# Reading a minibinder interface on a phage tail assembly chaperone

A single tryptophan, the only one in the target sequence, sits in the site examined here, among nonpolar patches, a glycine-rich loop and several charged side chains. The target is a phage tail assembly chaperone from bacteria, or possibly one domain of it.

Target sequence: MQIHTVTGTLPRGIEIGGITYTNFTMREPYLEDLIDAAAQAGGTENGIAFWAEQAVLQLTQVKSVDGQVFNGPFVRSMIKAKADFLALRDAQTRLDMLGNGEPQASEATGI

The starting design, an 80-residue minibinder: MSEEEREAIRELARLFFRARSKGGYEDEPGPLSPEGLEEIVDELRKMGFSDREIARIINAALRIAFAGQDEWLRRWAADD

Predicted complex (target, then binder):
Amino acid sequence: MQIHTVTGTLPRGIEIGGITYTNFTMREPYLEDLIDAAAQAGGTENGIAFWAEQAVLQLTQVKSVDGQVFNGPFVRSMIKAKADFLALRDAQTRLDMLGNGEPQASEATGI
Amino acid sequence: MSEEEREAIRELARLFFRARSKGGYEDEPGPLSPEGLEEIVDELRKMGFSDREIARIINAALRIAFAGQDEWLRRWAADD
């Protein structure tokens, strides 16, 4: 069974050790990630907290423009900019659409 | 995605939406709590869904039930 991934760009980027990482790779969530994110956020009602906690579990890699790589671990506090959180949330939505078999070949059949 | 999956998503989205509207006033943990989520996971397993299917069902149902939150978030993040 293949795990889907997507890539994207963090407008401000994650800063680690003086290096700014802007290119991310995110995998689809395991069920464990949802359970762990809910535990950390106190449930799923606080969307910012829940989705951010899930996002840091789904991140597999970030790269700088110079090609430097950071493979984790990621924590929610690394996501400091609103625009960066939105980019990660949009990536989660793209993965959700892929995992649900979004009908890309469907010609508006409404299946 | 199977019709069973779609049905589960719709039913769960309604459950989450009602729980969201109540604001969590119940005596026991609601479906939006960590405990409620684990109960939902157990129930979906009993129905025969795999863990990967369960993750997709729950995420899709939350997306539907909280669609207004995603819209607000885009405005919130874009207007700084």
């Amino acid at each position: 069974m293949q795990i889907h991934t997507v890539t994207g760009t963090l407008p401000r980027g994650i800063e680690i050790g003086g290096i700014t990482y802007t290119n991310f790779t995110m995998r689809e969530p395991y069920l464990e990630d949802l359970i762990d994110a809910a535990a950390q956020a106190g449930g799923t009602e606080n969307g910012i907290a829940f989705w951010a906690e899930q996002a840091v579990l789904q991140l597999t890699q970030v790269k700088s423009v110079d090609g430097q790589v950071f493979n984790g671990p990621f924590v929610r506090s690394m996501i400091k900019a609103k625009a960066d959180f939105l980019a990660l949330r949009d990536a989660q939505t793209r993965l959700d659409m892929l995992g649900n078999g979004e009908p890309q070949a469907s010609e508006a059949t409404g299946i | 995605m199977s019709e069973e999956e779609r049905e589960a998503i719709r039913e769960l989205a309604r459950l989450f939406f009602r729980a969201r509207s109540k604001g969590g006033y119940e005596d026991e943990p609601g479906p939006l709590s960590p405990e409620g989520l684990e109960e939902i996971v157990d129930e979906l397993r009993k129905m025969g869904f795999s863990d990967r299917e369960i993750a997709r069902i729950i995420n899709a149902a939350l997306r539907i039930a909280f669609a207004g939150q995603d819209e607000w978030l885009r405005r919130w993040a874009a207007d700084d």

Nothing here is measured: the structures are predictions, and every effect on binding is a computer model's judgement of the interface.

The binder's third helix supplies most contacts, including L62 against target W51, with help from its second helix and the preceding loop. Each variant is compared with the baseline, the best design up to that point.

## Along the third helix

What happens with A60L, in the binder's third helix, where alanine only grazes target D96 and N100? The modelled interface improves, and A60L enters the baseline. Leucine rests against target D96 and M97, and binder N59 gains a hydrogen bond to target Q54. The larger side chain probably fills space that alanine leaves empty.

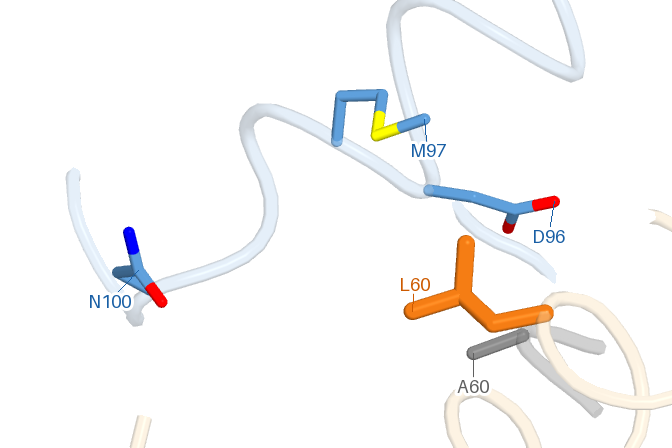
A60L beside target D96, M97 and N100, with the old side chain gray, the new one orange and target residues blue. Only one of the repeated predictions is pictured each time, with dashes for its possible hydrogen bonds; some don't hold up in repeat predictions, and the text doesn't count them.

Binder R52 touches target M1 and forms a salt bridge with target E28, so what does R52E do? The modelled interaction gets weaker, and arginine stays. Glutamate still reaches target M1, but the bridge disappears, as does the bond from binder N59 to target Q54. Facing one acid with another is the likely cost.

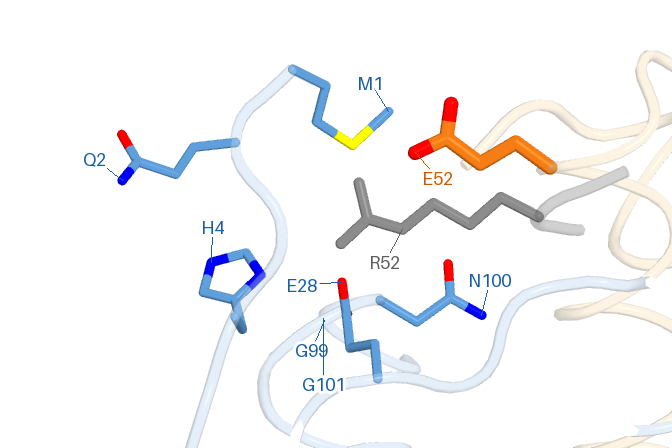
R52E near target M1, Q2, H4 and E28.

How does L60F compare with the leucine lying against target D96 and M97? The modelled interface is essentially unchanged, so the baseline keeps leucine. Phenylalanine holds both contacts and adds target N100. Binder R63 gains a salt bridge to target D96, while binder N59 loses its hydrogen bond, so gains and losses may cancel.

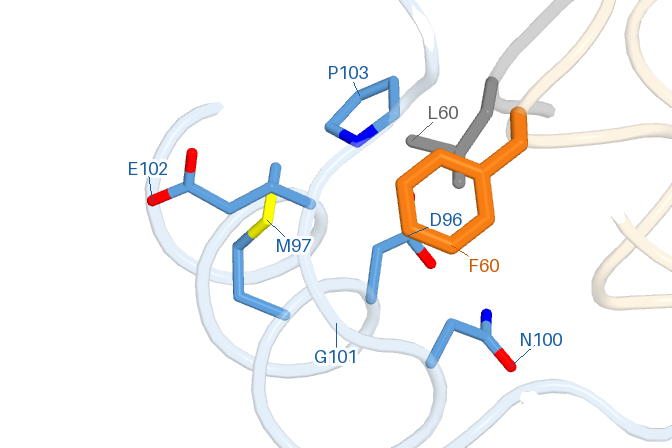
L60F with target D96, M97 and N100.

What about E28P, N59A and A67Y together? Binder E28, in a loop, and A67, in the third helix, have no steady partners, while N59 touches target L34, W51 and D96 and bonds to Q54. This variant underperforms badly in silico. Alanine scarcely reaches the target, the new tyrosine meets target W51, and the binder shifts, breaking the salt bridge from its D70 to target R89. No single substitution can be blamed from this result.

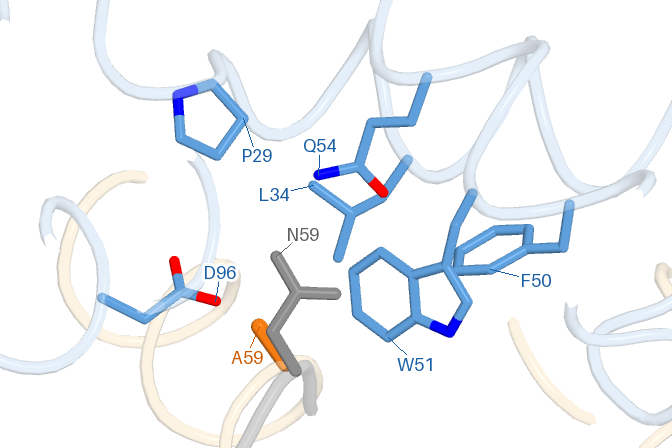
N59A among target L34, W51, Q54 and D96.

## The binder's loop and the helices beside it

Does S33I matter, given that this loop serine only brushes target G43? The modelled interface deteriorates sharply. Isoleucine finds no steady partner, and neighboring binder L32 loses its backbone pairing with target T44 and its contact with E45. A bulky, branched residue may distort the loop where it enters the second helix.

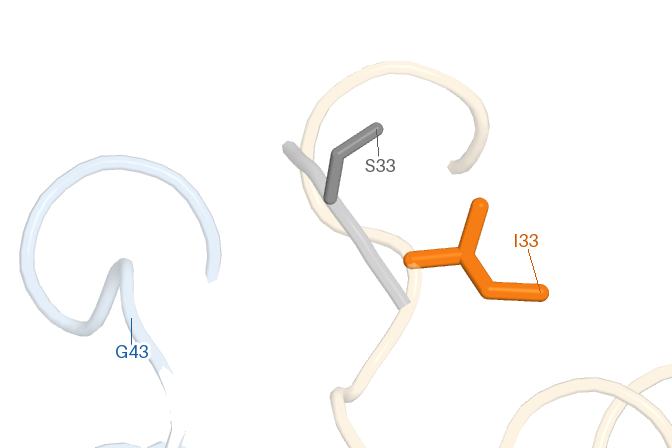
S33I next to target G43.

What follows from combining L32Y, L60Q and R74K? Binder L32 pairs with the target's T44 backbone and touches E45, binder L60 lies on target D96 and M97, and binder R74, late in the third helix, touches target L86 and bridges to D90. The variant underperforms in silico. Tyrosine preserves the backbone pairing, glutamine trades packing for hydrogen bonds to target D96 and N100, and lysine drops the salt bridge. The lost packing or the lost bridge could be responsible.

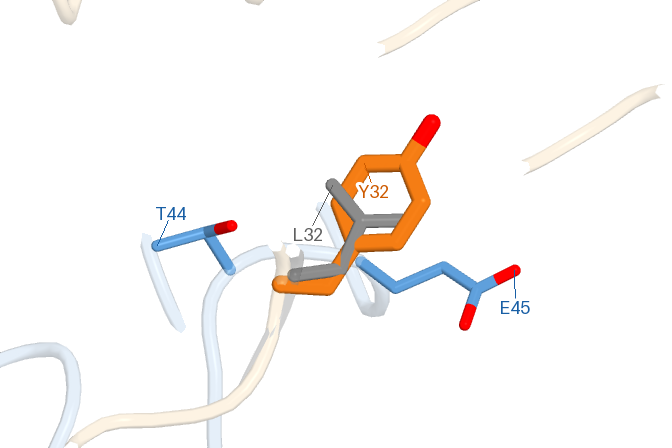
L32Y alongside target T44 and E45.

And E26R, R63S and F66Y? Binder E26 is a loop residue without steady contacts. In the third helix, R63 now touches target T93 near the like-charged R89, and F66 leans on target E45. The modelled interaction gets stronger, and all three substitutions join the baseline.

Serine hydrogen-bonds to target R89, while tyrosine bonds to the backbone of target T44 and E45 and lies against G47 and W51. Binder R26 has no steady partner. Relief of charge repulsion and the added tyrosine hydroxyl are both plausible causes, but their shares cannot be separated.

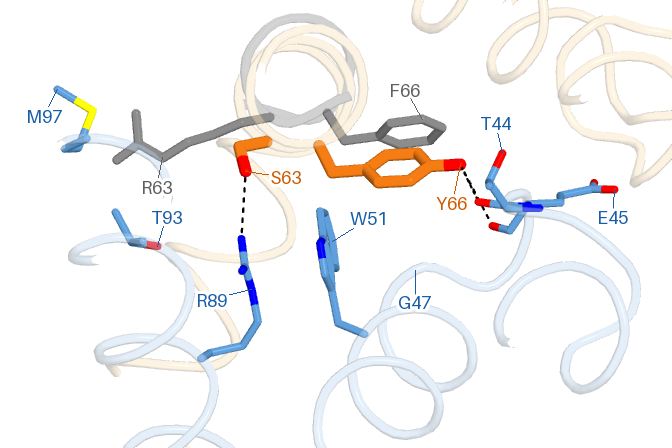
F66Y and R63S with target T44, E45, G47, W51 and R89.

On this baseline, how do D27L, N59A and A67Y fare? Binder A67 and loop residue D27 have no steady contacts, while N59 touches target L34 and D96 and bonds to Q54. The modelled interface deteriorates greatly. Neither the leucine nor the tyrosine engages the target, and alanine cannot make the side-chain hydrogen bond, which probably explains part of the decline.

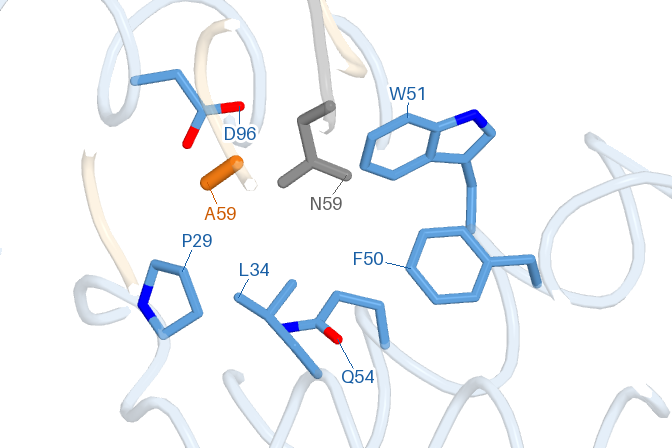
N59A facing target L34, W51, Q54 and D96.

What if L32D, E38V and D51M arrive together? Binder L32 lies along target T44 and E45, E38 in the binder's second helix touches target I35, and D51 in its third touches target L31. The variant falls far behind in silico. The binder can no longer be placed reliably, so contacts cannot explain the result.

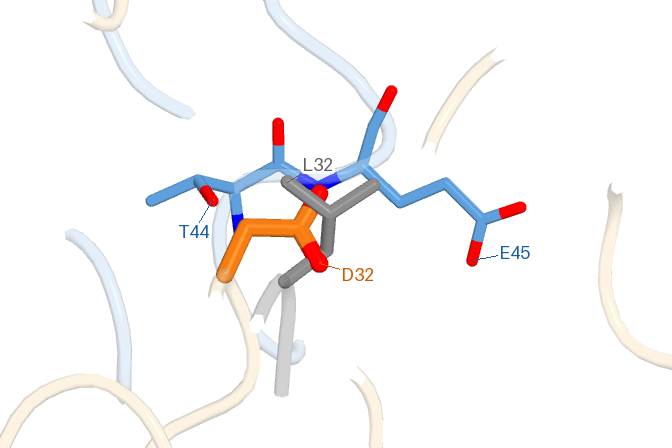
L32D near target T44 and E45, with the variant laid onto the earlier design's pose.

What does P29D do at a binder loop position with no steady partner? The modelled interaction stays about level, and the baseline keeps proline. Aspartate makes no lasting contact either, suggesting that this position contributes little to the interface.

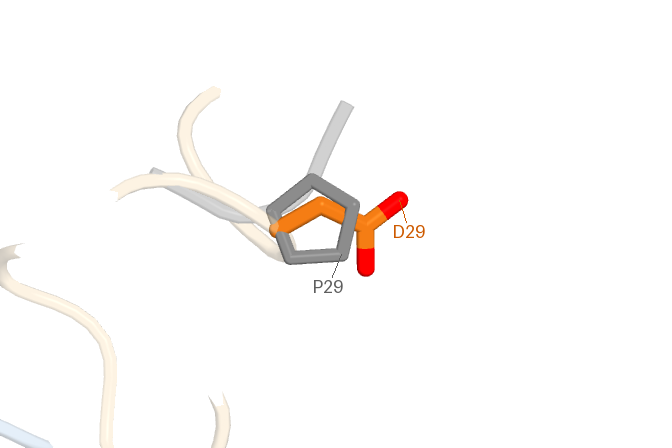
P29D, with no target residue close enough to be drawn.

How about L32F, E38V and I58E? Binder L32 meets target T44 and E45, binder E38 meets target I35, and I58, in the binder's third helix, rests on target L34. The modelled interaction gets much weaker, with no dependable placement of the binder. A charge beside target L34 could be costly, but this and the other unplaced variant both carry E38V and replace binder L32, so the cause remains open.

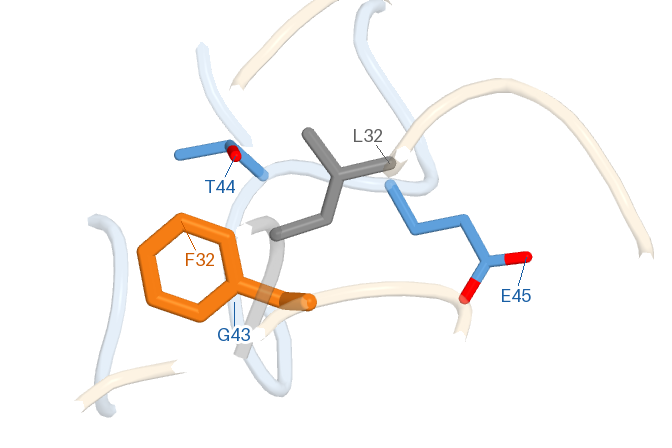
L32F near target G43, T44 and E45, with the variant superimposed on the earlier design's pose.

## Around target L34 and D96

What does N59A do alone, removing the asparagine that touches target L34 and D96 and bonds to Q54? The modelled interface deteriorates. Alanine only skims the surface, and the salt bridge to target E28 passes from binder R52 to R56. Asparagine's reach and hydrogen bonding both appear useful. The decline is smaller than with D27L and A67Y included, suggesting that one or both add a cost in that combination.

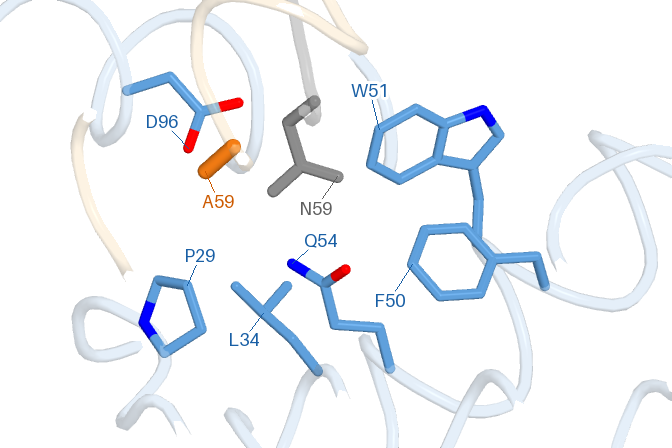
N59A with target P29, L34, W51, Q54 and D96.

Can the site tell isomers apart, as in I58L, where the binder's isoleucine rests on target L34? It can: the variant underperforms by a wide margin in silico. Leucine hardly reaches target L31 and L34, binder A55 loses target L34, and binder R56 and N59 lose target D96. The position of the side-chain branch seems to matter for seating this helix.

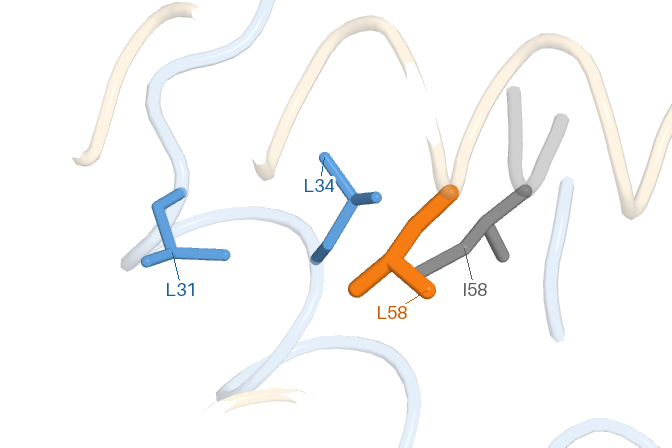
I58L beside target L31 and L34.

What comes of R56E, L60N and S63T, all in the third helix? Binder R56 touches target D96 and G99, binder L60 covers target D96 and M97, and binder S63 bonds to target R89. The modelled interaction gets far weaker. Glutamate and threonine make only glancing contacts, while asparagine swaps packing for a hydrogen bond to target N100. Lost packing and an acid near target D96 may both contribute.

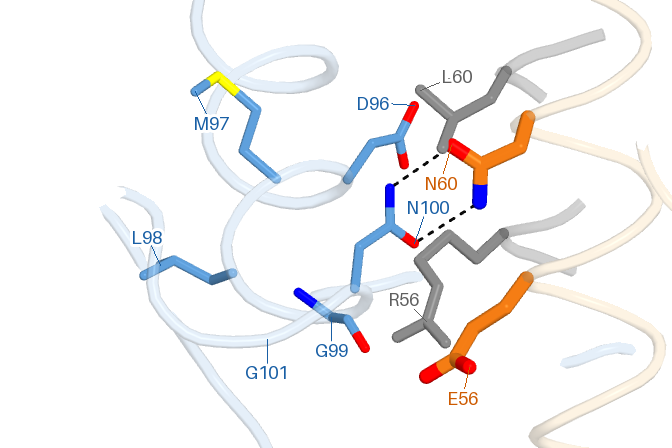
R56E and L60N near target D96, M97, G99 and N100.

Binder L37, in the second helix, just skims target L34, I35 and A38, so what does L37M bring? The variant roughly ties in silico and is not carried forward. Methionine settles against target I35, A38 and F50, yet these added contacts yield no clear predicted gain.

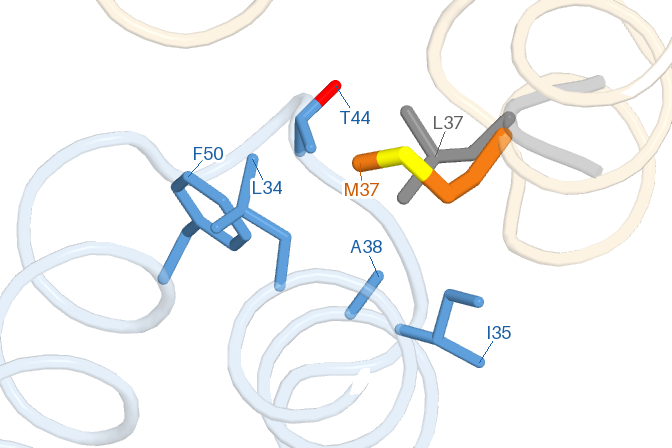
L37M among target L34, I35, A38 and F50.

Where do E35R, D42A and N59S lead? Binder E35 and D42, in the second helix, lack steady partners, whereas N59 contacts target L34, Q54 and D96. The modelled interface deteriorates markedly. Serine bonds to target D96 but gives up L34 and Q54, and the other two positions remain unengaged. Serine may be too short, although the two charge changes could also matter.

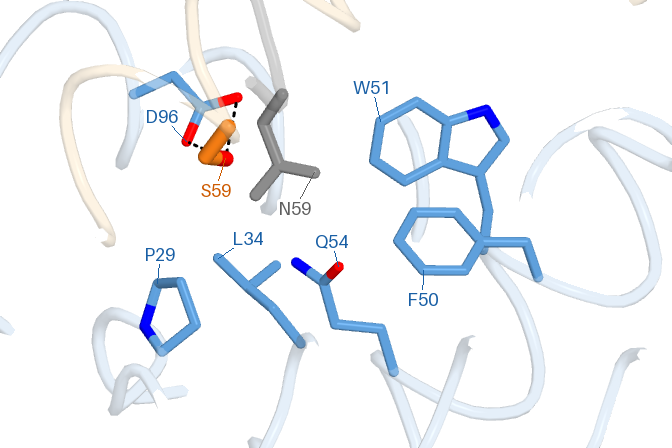
N59S with target L34, W51, Q54 and D96.

What happens with A55L, where the binder's third helix sets an alanine against target L34? The variant underperforms heavily in silico. Leucine touches target P29, Y30, L31 and L34, but binder N59 loses its packing on target L34 and D96, and binder R56 also leaves D96. The extra bulk probably wedges its neighbors away from their partners.

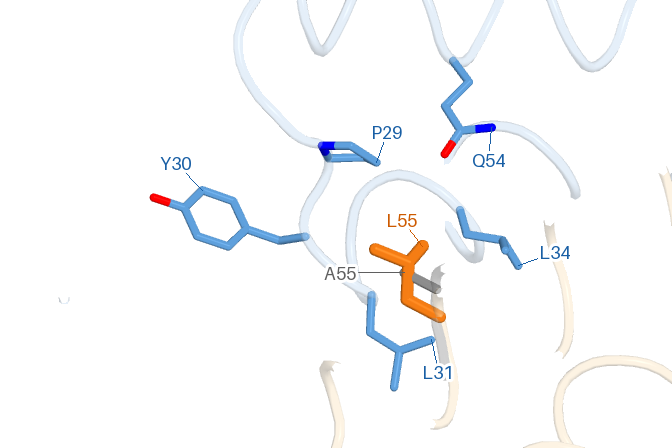
A55L against target P29, Y30, L31 and L34.

## The whole interface

The best design overall carries E26R, A60L, R63S and F66Y. It outperforms the starting design in silico, and its interface is predicted with confidence.

Its sequence: MSEEEREAIRELARLFFRARSKGGYRDEPGPLSPEGLEEIVDELRKMGFSDREIARIINLALSIAYAGQDEWLRRWAADD

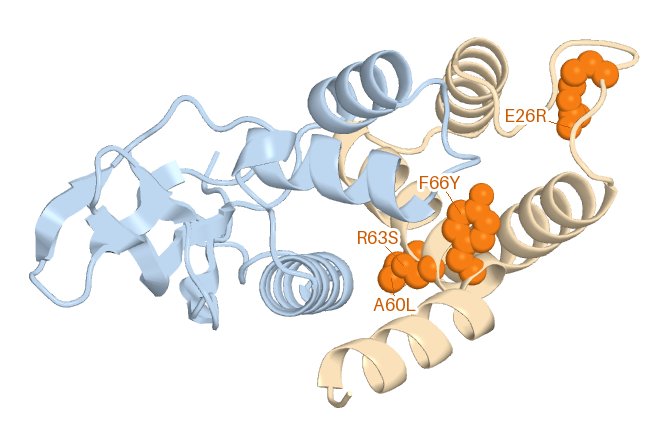
The final complex, with the target pale blue, the binder pale orange and side chains that differ from the start as orange spheres.

So what does this target want? Against target L34, the predictions favor a close fit, with a small alanine at binder position 55 and isoleucine at 58. They favor asparagine at binder position 59 to reach target Q54, a large nonpolar residue at 60 against target D96 and M97, and arginine at 52 opposite target E28. Binder S63, near target R89, and binder Y66, between target W51 and the T44 loop, are favored as part of a set with R26.

The preferred models also retain the backbone pairing of binder L32 with target T44, the adjacent binder S33, and salt bridges from binder D70 and R74 to target R89 and D90. On the binder, the predictions argue against an acid at 52, bulk at 33 or 55, a reshaped side chain at 58 and a shortened one at 59. A side chain that gains contacts is best judged by what its neighbors keep.